# Antibody variants against an Acinetobacter phage tail assembly protein

The target is a phage tail assembly protein from Acinetobacter, possibly a single domain of it.

Target sequence: MKLSILGTLPVALTVLVKGKAVTSREIEFSDIDSAELIKARSSGISGDYLQIHELCAKIKLVDSKGEKHAVPYDVLAFSTSANLKKLEELEYELLVKLQAESSENQSS

Starting antibody Fv, numbered sequentially along each chain: VH: QVQLVQSGAEVKKPGASVKVSCKASGYTFTDHFIVWVRQAPGQGLEWMGDLDPYRDFTFYSENFKGRVTMTRDTSTSTVYMELSSLRSEDTAVYYCARLADEIPFILHWGQGTLVTVSS VL: DIQMTQSPSSLSASVGDRVTITCQASQDISYFTSWYQQKPGKAPKLLIYYISLLEDGVPSRFSGSGSGQDYTLTISSLQPEDFATYYCLQRRNHVLTFGQGTKLEIK

The two are predicted to dock like this:
């Protein structure tokens, strides 16, 4: 089961879905399992751009109908740094939420 | 009203270096990559590399690795491209450019800087 | 690295003609294909992104299509202002690759 949070990016992203542009500021940021993380880390790109591959594994773009779409590396890697700053905030929020869930389970 | 204003034309001798500036305005400088593209007279477009001004990180085309350096100064919202060991085939118009806000494609171009390499 | 082979390298056509320019990738590529128009002495102008989507302000006579290795730019009814050189551009894993260009001359 994946814990997730919703967020709104400062600047919209546009992906292509079945030949049509899907533009949205809305994203779902989710925890990923170890297999997904290992796959992202095996991208062949190192340094700060490895972080981008990992973020792409954790996010989905949410359209106006609530449908979720993948965000490819080349979409995220070249988006505004304001979007990356927001994603870092969401990553931290999710970490806090995961720690709170773990502590609650141990107490019960 | 994104604007990219480049430094003026330069004439260089073989073996010298050139440093072209690109001053950005009309947006938050650190939010967007700057891309460098050149065009020799009568020739096509050639990508040289990118700079991420937020991380101060560069990604160079293999054709230019070892000869090109891209830097930035956030206090003046300016990106620099320096090409060393110039040869006559480096005679070209050098463009800085910025991607569109929502898609990873070049949309905003500087006016270009002619660099002429001649003996 | 992806190579983009653009054809023809030049062509002449009359106002009102339908013109097709092709770009072939050296291997299958994703949807990060765009087309640029460049007039003499000017910087390139984005026409088409994501294979087939028109940039704002670009006339509807321009269209793009393609998949796999083969991509096309079509001008459905050539106008005098369409005299220019056209470039395809591919982005893959950060790297940008331009086609070599197609010079379109108006008869």
């Amino acid at each position: 089961m994946k814990l997730s949070i919703l967020g709104t990016l400062p600047v919209a992203l546009t992906v292509l879905v079945k030949g049509k542009a899907v533009t949205s500021r809305e994203i779902e940021f989710s925890d990923i399992d170890s297999a997904e993380l290992i796959k992202a880390r095996s991208s062949g790109i190192s340094g700060d751009y490895l972080q981008i591959h990992e973020l792409c594994a954790k996010i989905k773009l949410v359209d106006s109908k609530g449908e979720k779409h993948a965000v490819p590396y080349d979409v995220l890697a070249f988006s505004t740094s304001a979007n990356l700053k927001k994603l870092e905030e969401l990553e931290y929020e999710l970490l806090v939420k995961l720690q709170a869930e773990s502590s609650e389970n141990q107490s019960s | 009203q994104v604007q990219l204003v480049q430094s003026g034309a330069e004439v260089k001798k073989p073996g010298a270096s050139v440093k072209v500036s690109c001053k950005a305005s009309g947006y938050t400088f650190t939010d967007h990559f700057i891309v460098w593209v050149r065009q020799a007279p009568g020739q096509g477009l050639e990508w040289m590399g990118d700079l991420d001004p937020y991380r101060d990180f560069t990604f160079y085309s293999e054709n230019f690795k070892g000869r090109v350096t891209m830097t930035r100064d956030t206090s003046t919202s300016t990106v620099y491209m320096e090409l060393s060991s110039l040869r006559s085939e480096d005679t070209a118009v050098y463009y800085c450019a910025r991607l569109a806000d929502e898609i990873p494609f070049i949309l905003h171009w500087g006016q270009g800087t002619l660099v002429t390499v001649s003996s | 690295d992806i190579q983009m082979t653009q054809s023809p390298s030049s062509l002449s056509a009359s106002v009102g003609d339908r013109v097709t320019i092709t770009c072939q990738a050296s291997q299958d590529i994703s949807y990060f294909t765009s087309w640029y128009q460049q007039k003499p002495g000017k910087a390139p102008k984005l026409l088409i992104y994501y294979i087939s989507l028109l940039e704002d302000g670009v006339p509807s006579r321009f269209s793009g299509s393609g998949s796999g290795q083969d991509y096309t730019l079509t001008i459905s009814s050539l106008q005098p202002e369409d005299f220019a050189t056209y470039y395809c551009l591919q982005r893959r894993n950060h790297v940008l690759t331009f086609g070599q260009g197609t010079k379109l001359e108006i008869k």

All structures and effects described here are computed predictions, and none has been confirmed by experiment.

## Heavy-chain I103R and light-chain V95I

The first variant combines two edits to the starting design, which serves as the initial reference. Heavy-chain I103, in CDR-H3, rests against T14 on a target strand, while light-chain V95, in CDR-L3, has no persistent contact with the target.

The pair is predicted to strengthen binding, and this variant becomes the reference. Neither new residue engages the target steadily. Elsewhere, however, heavy-chain F59 now meets target Y49, and light-chain N93 lies against target D48 and hydrogen-bonds to it. The benefit may come from better seating on this target loop, but it cannot be assigned to either edit alone.

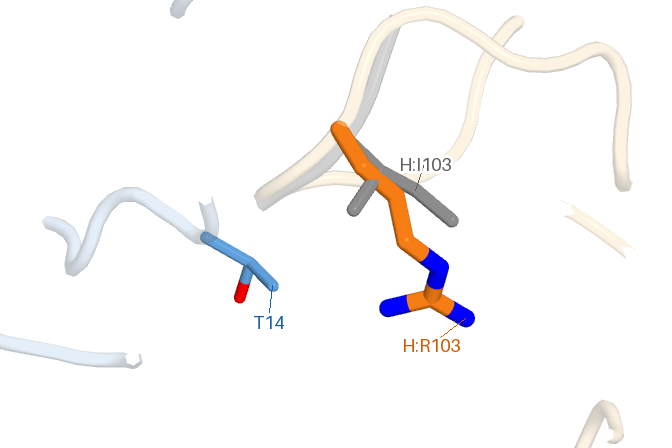
Heavy-chain I103R near target T14, with the old side chain in gray, the new one in orange and target residues in blue. Only one of the repeated predictions is pictured each time, with dashes for its possible hydrogen bonds; the description keeps to bonds found in a majority of the models.

## Light-chain N93D

Light-chain N93, in CDR-L3, touches target I45, D48 and Y73. It hydrogen-bonds to D48 and, through its backbone, to target D74.

With aspartate here, predicted affinity is lower. The backbone bond and the Y73 contact survive, but the interactions with I45 and D48 disappear, and the new carboxylate sits close to that of D74. A neutral amide that can donate a hydrogen bond probably suits this acidic patch better than another negative charge.

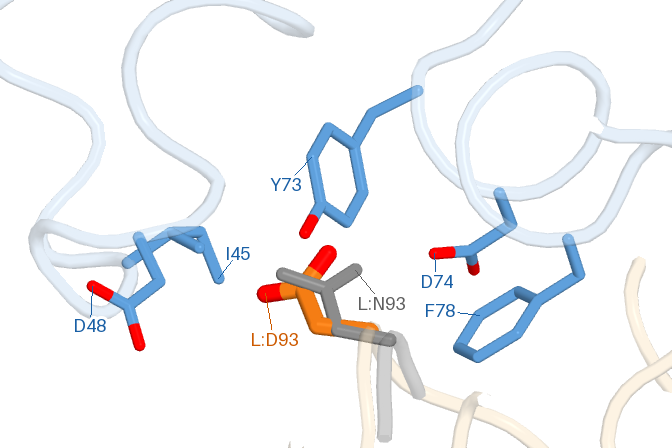
Light-chain N93D with target I45, D48, Y73, D74 and F78.

## Light-chain F32Y

Light-chain F32, in CDR-L1, lies against target P72, D74 and V75, at the start of a helix. Tyrosine adds a hydroxyl to its ring.

The edit is predicted to destabilize the complex severely. The variant cannot be placed reliably on the target, so its contacts are unknown. One possibility is that this snug, partly nonpolar site accommodates added polarity or length poorly.

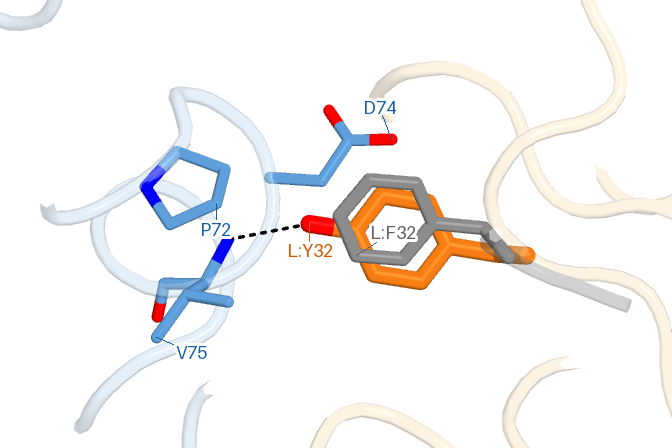
Light-chain F32Y with target P72, D74 and V75.

## Heavy-chain D31L

Heavy-chain D31, in CDR-H1, hydrogen-bonds to target T80 and S81 and also rests against T80. Leucine is similar in size but nonpolar.

Computed binding goes down sharply. L31 touches target V11 instead, and the interface rearranges. Heavy-chain F33 reaches T80, and heavy-chain D52 exchanges its bond to target Y49 for bonds to S81. Heavy-chain R55 loses Y49, and heavy-chain L99 loses target F78. The polar contacts of D31 therefore seem to help hold the heavy chain in register.

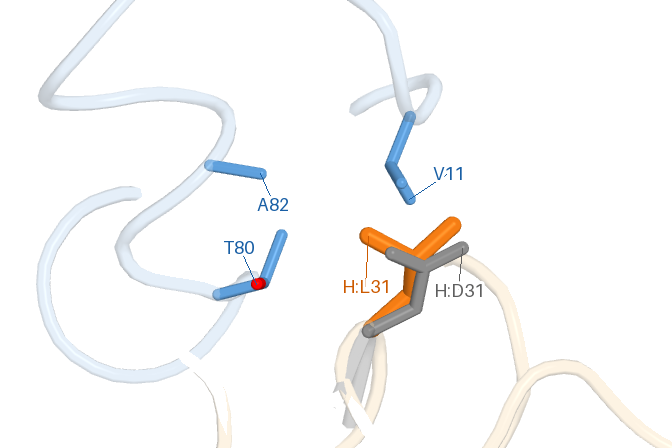
Heavy-chain D31L with target V11, T80 and A82, the old binder superimposed on the new pose.

## Heavy-chain D101F

Heavy-chain D101, in CDR-H3, only grazes target V11. The edit replaces its small acidic side chain with an aromatic ring.

This substitution is predicted to be highly damaging. F101 merely brushes target V11 and T80, and light-chain N93 no longer lies against target D48. These small changes do not account for so large an effect, which may reflect a role for the carboxylate beyond direct contact.

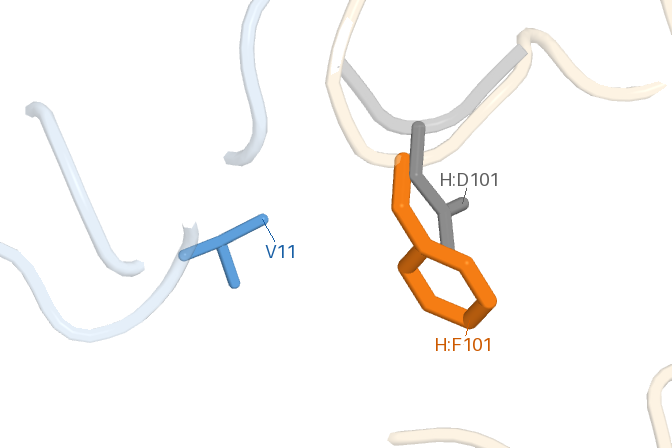
Heavy-chain D101F beside target V11.

## Heavy-chain D101N

Asparagine at the same position preserves the shape of heavy-chain D101, which lightly touches target V11, while removing its charge.

Predicted affinity is again much lower. N101 has no lasting target contact, heavy-chain E102 loses a hydrogen bond to target T14, and heavy-chain P104 loses target D74 and V75. Since bulk cannot explain this result, the negative charge probably matters, perhaps by organizing CDR-H3 so that neighboring residues reach the target.

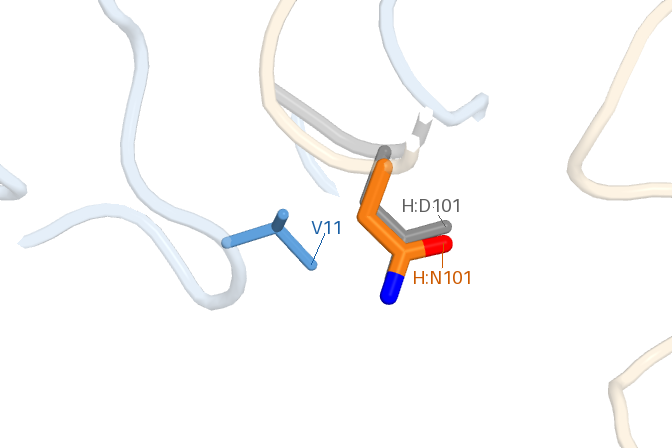
Heavy-chain D101N beside target V11.

## Heavy-chain T30Q and light-chain F32H

In the reference, heavy-chain T30 of CDR-H1 makes only glancing contact with target S81, whereas light-chain F32 sits against target P72, D74 and V75.

Together the edits are predicted to weaken binding greatly, and no dependable bound arrangement emerges. A more polar ring at light-chain position 32 is a plausible cause, consistent with the tyrosine variant, but the contribution of heavy-chain T30Q cannot be separated from it.

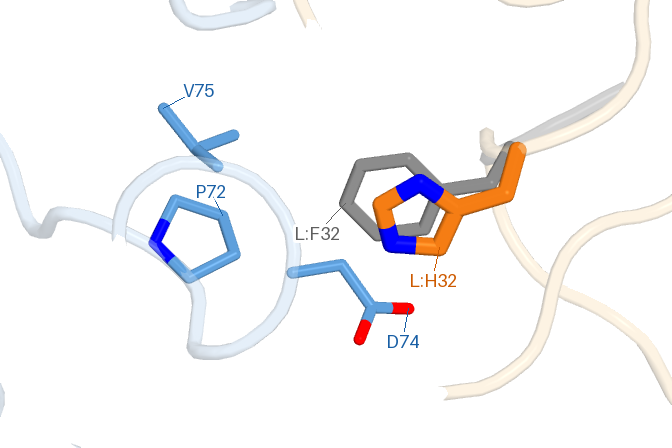
Light-chain F32H with target P72, D74 and V75.

## Heavy-chain D52K

Heavy-chain D52, in CDR-H2, hydrogen-bonds to target Y49. Lysine reverses the charge and lengthens the side chain.

Computed binding goes down. K52 finds no stable partner on the target, and nearby heavy-chain R55 also loses contact with Y49. A short acceptor appears well matched to the tyrosine hydroxyl, and a positive charge here may additionally push R55 away.

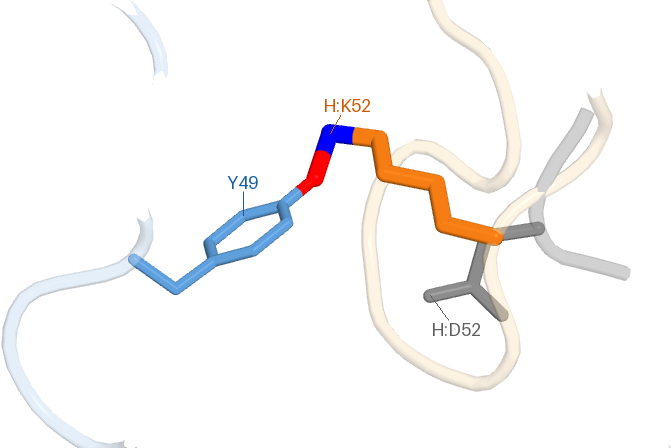
Heavy-chain D52K beside target Y49.

## Heavy-chain D31N

This edit converts heavy-chain D31, the hydrogen-bonding partner of target T80 and S81, into its neutral amide.

The change is predicted to destabilize the complex, though less than leucine does. N31 retains the local bonds and the contact with T80, and light-chain Y31 gains target P72. Farther away, heavy-chain D52 loses its bond to target Y49, and light-chain N93 disengages from target D48. Hydrogen bonding thus seems to supply part of what this position needs, with the charge perhaps helping to maintain the overall orientation.

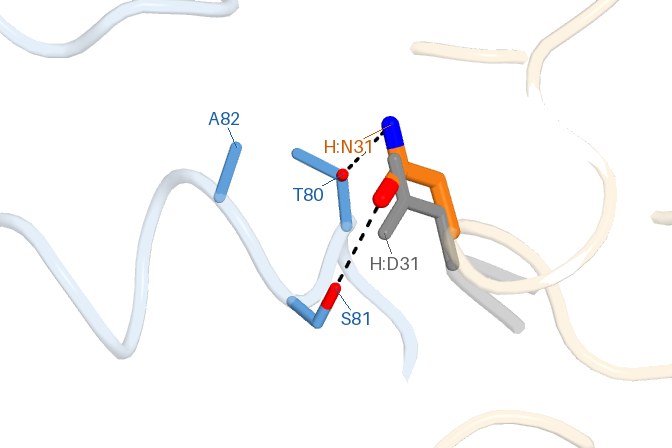
Heavy-chain D31N with target T80, S81 and A82.

## Heavy-chain F59K

Heavy-chain F59, in CDR-H2, sets its ring against target Y49. Lysine offers a flexible, charged side chain in its place.

Predicted affinity is far lower, and the position of the antibody on the target becomes uncertain. No new contacts can be interpreted, but Y49 likely needs the broad nonpolar surface that phenylalanine provides here.

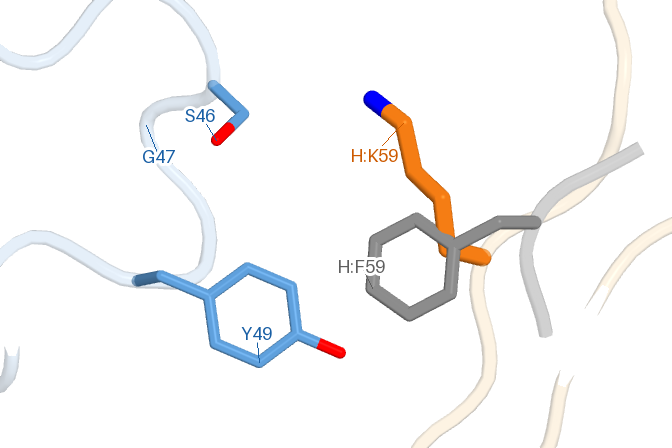
Heavy-chain F59K with target S46, G47 and Y49.

## Heavy-chain F57R

Heavy-chain F57 is another CDR-H2 aromatic residue in contact with target Y49, and arginine likewise introduces a positive charge.

The edit is predicted to be advantageous, and the variant becomes the reference. R57 stays against Y49 and adds a hydrogen bond to the backbone of target G47. Heavy-chain R55 also gains a bond to target Q51, and light-chain H94 reaches target D48. Arginine probably succeeds because its long side chain and flat guanidinium can cover a ring while donating to an exposed loop carbonyl.

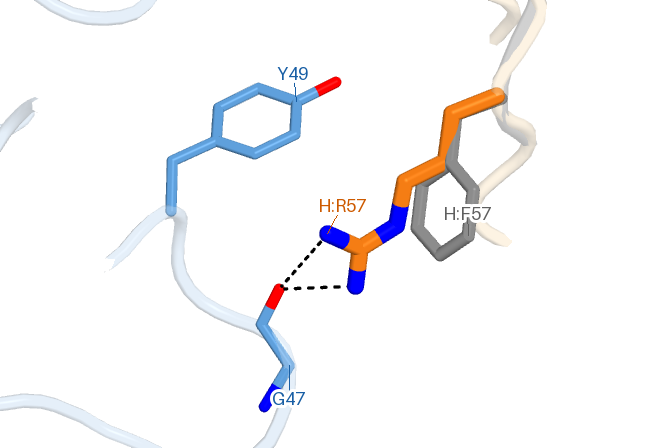
Heavy-chain F57R with target G47 and Y49.

## Heavy-chain D101E

In the new reference, heavy-chain D101 skims target V11 and A12. Glutamate keeps the charge and extends it by a methylene group.

The substitution is predicted to be tolerated, with essentially no change in binding, and the reference retains aspartate. E101 settles against V11, and heavy-chain Y54 gains target L84, without evident benefit. Alongside the phenylalanine and asparagine variants, this suggests that negative charge matters more here than exact length.

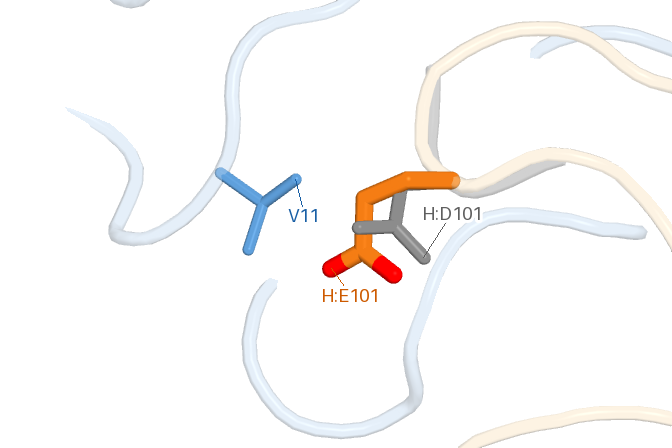
Heavy-chain D101E beside target V11.

## Light-chain Y50W

Light-chain Y50, in CDR-L2, lies along target T14, V15 and L16 and hydrogen-bonds to the backbone of T14.

Tryptophan is predicted to weaken binding. It covers the same stretch of strand, but the bond to the backbone is gone, and heavy-chain E102 also loses a hydrogen bond to T14. A larger ring apparently cannot compensate for a well-placed hydroxyl.

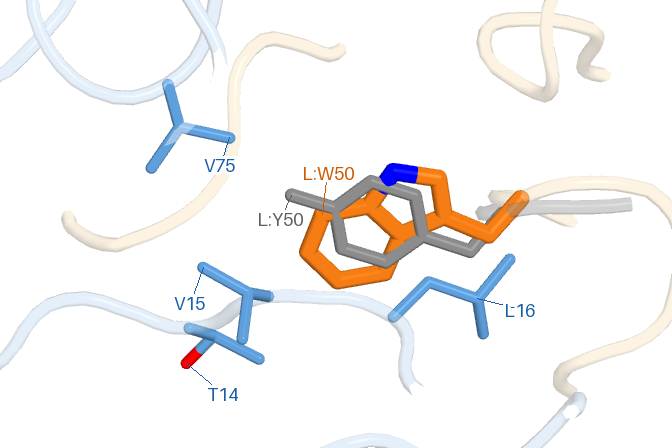
Light-chain Y50W with target T14, V15, L16 and V75.

## Light-chain Y31D

Light-chain Y31, in CDR-L1, rests against target L16 on the same strand. Aspartate replaces its ring with a short acidic group.

Computed binding goes up, and the edit is carried forward. D31 still touches L16, with no other change in contacts to explain the gain. The aromatic ring seems dispensable here, and any electrostatic benefit remains conjecture.

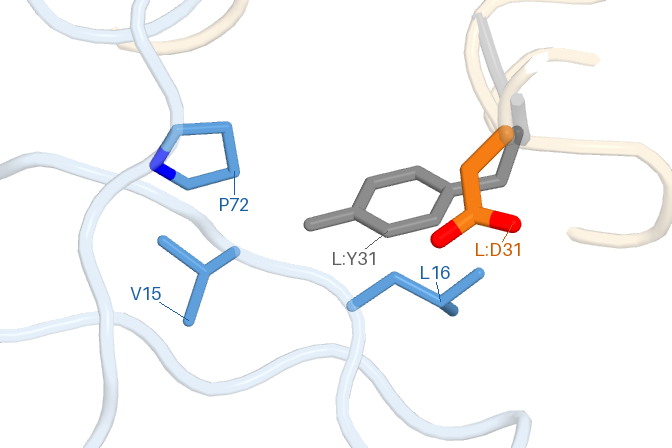
Light-chain Y31D with target V15, L16 and P72.

## Heavy-chain P104L

Heavy-chain P104, in CDR-H3, nestles against D74, V75 and F78 on the target helix. Leucine is also nonpolar, but larger and less restrictive of the backbone.

The edit is predicted to destabilize the complex profoundly and is not retained. No trustworthy binding geometry is obtained. Proline may both fix the shape of the loop and fit a space too small for leucine.

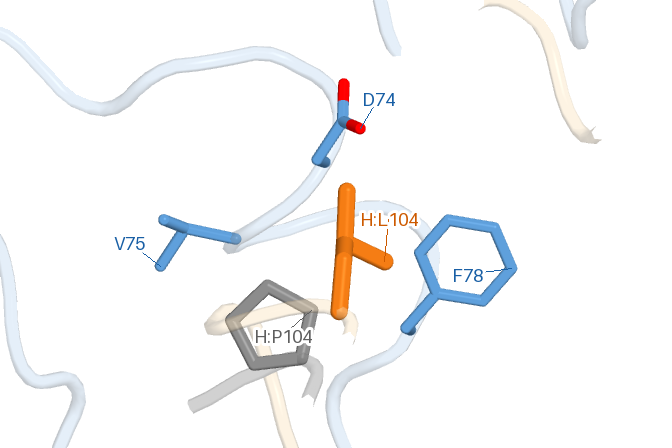
Heavy-chain P104L with target D74, V75 and F78, the variant superimposed on the pose of the reference.

## The resulting design

The best design carries heavy-chain F57R and I103R with light-chain Y31D and V95I. Its predicted affinity is much higher than that of the starting design, and its interface is modelled with confidence.

Final sequence: VH: QVQLVQSGAEVKKPGASVKVSCKASGYTFTDHFIVWVRQAPGQGLEWMGDLDPYRDRTFYSENFKGRVTMTRDTSTSTVYMELSSLRSEDTAVYYCARLADERPFILHWGQGTLVTVSS VL: DIQMTQSPSSLSASVGDRVTITCQASQDISDFTSWYQQKPGKAPKLLIYYISLLEDGVPSRFSGSGSGQDYTLTISSLQPEDFATYYCLQRRNHILTFGQGTKLEIK

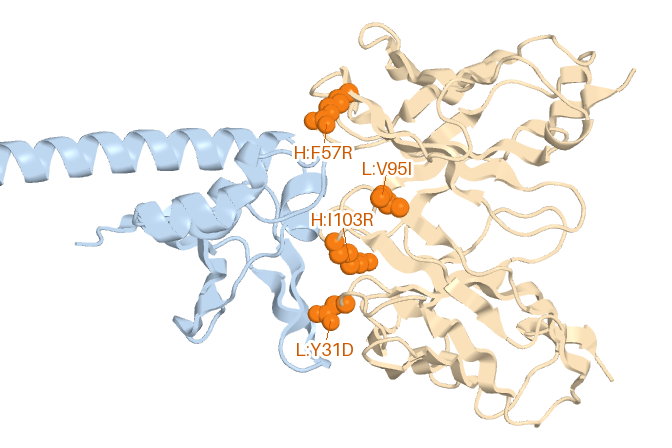
The final complex, with the target in pale blue, the binder in pale orange and side chains that differ from the start as orange spheres.

## What the predictions favor

Around target P72, D74, V75 and F78, the predictions favor close nonpolar contact from light-chain F32 and heavy-chain P104. Heavy-chain F33 and L99 and light-chain R91 and H94 also surround F78, although these positions are untested. Between target D48 and D74, light-chain position 93 is better served by a neutral amide than by an acid.

The target loop from G47 to Y49 favors a mixed set of heavy-chain partners: an acceptor at position 52, an aromatic ring at 59 and arginine at 57. The strand from T14 to L16 favors the hydrogen-bonding tyrosine at light-chain position 50, while aspartate outperforms tyrosine at light-chain 31. Target T80 and S81 favor aspartate at heavy-chain 31, and heavy-chain 101 appears to need an acid despite its scant contact.

The changes to avoid are neutralizing those two heavy-chain acids, placing lysine at heavy-chain 52 or 59, adding negative charge beside target D74, and enlarging light-chain F32, light-chain Y50 or heavy-chain P104.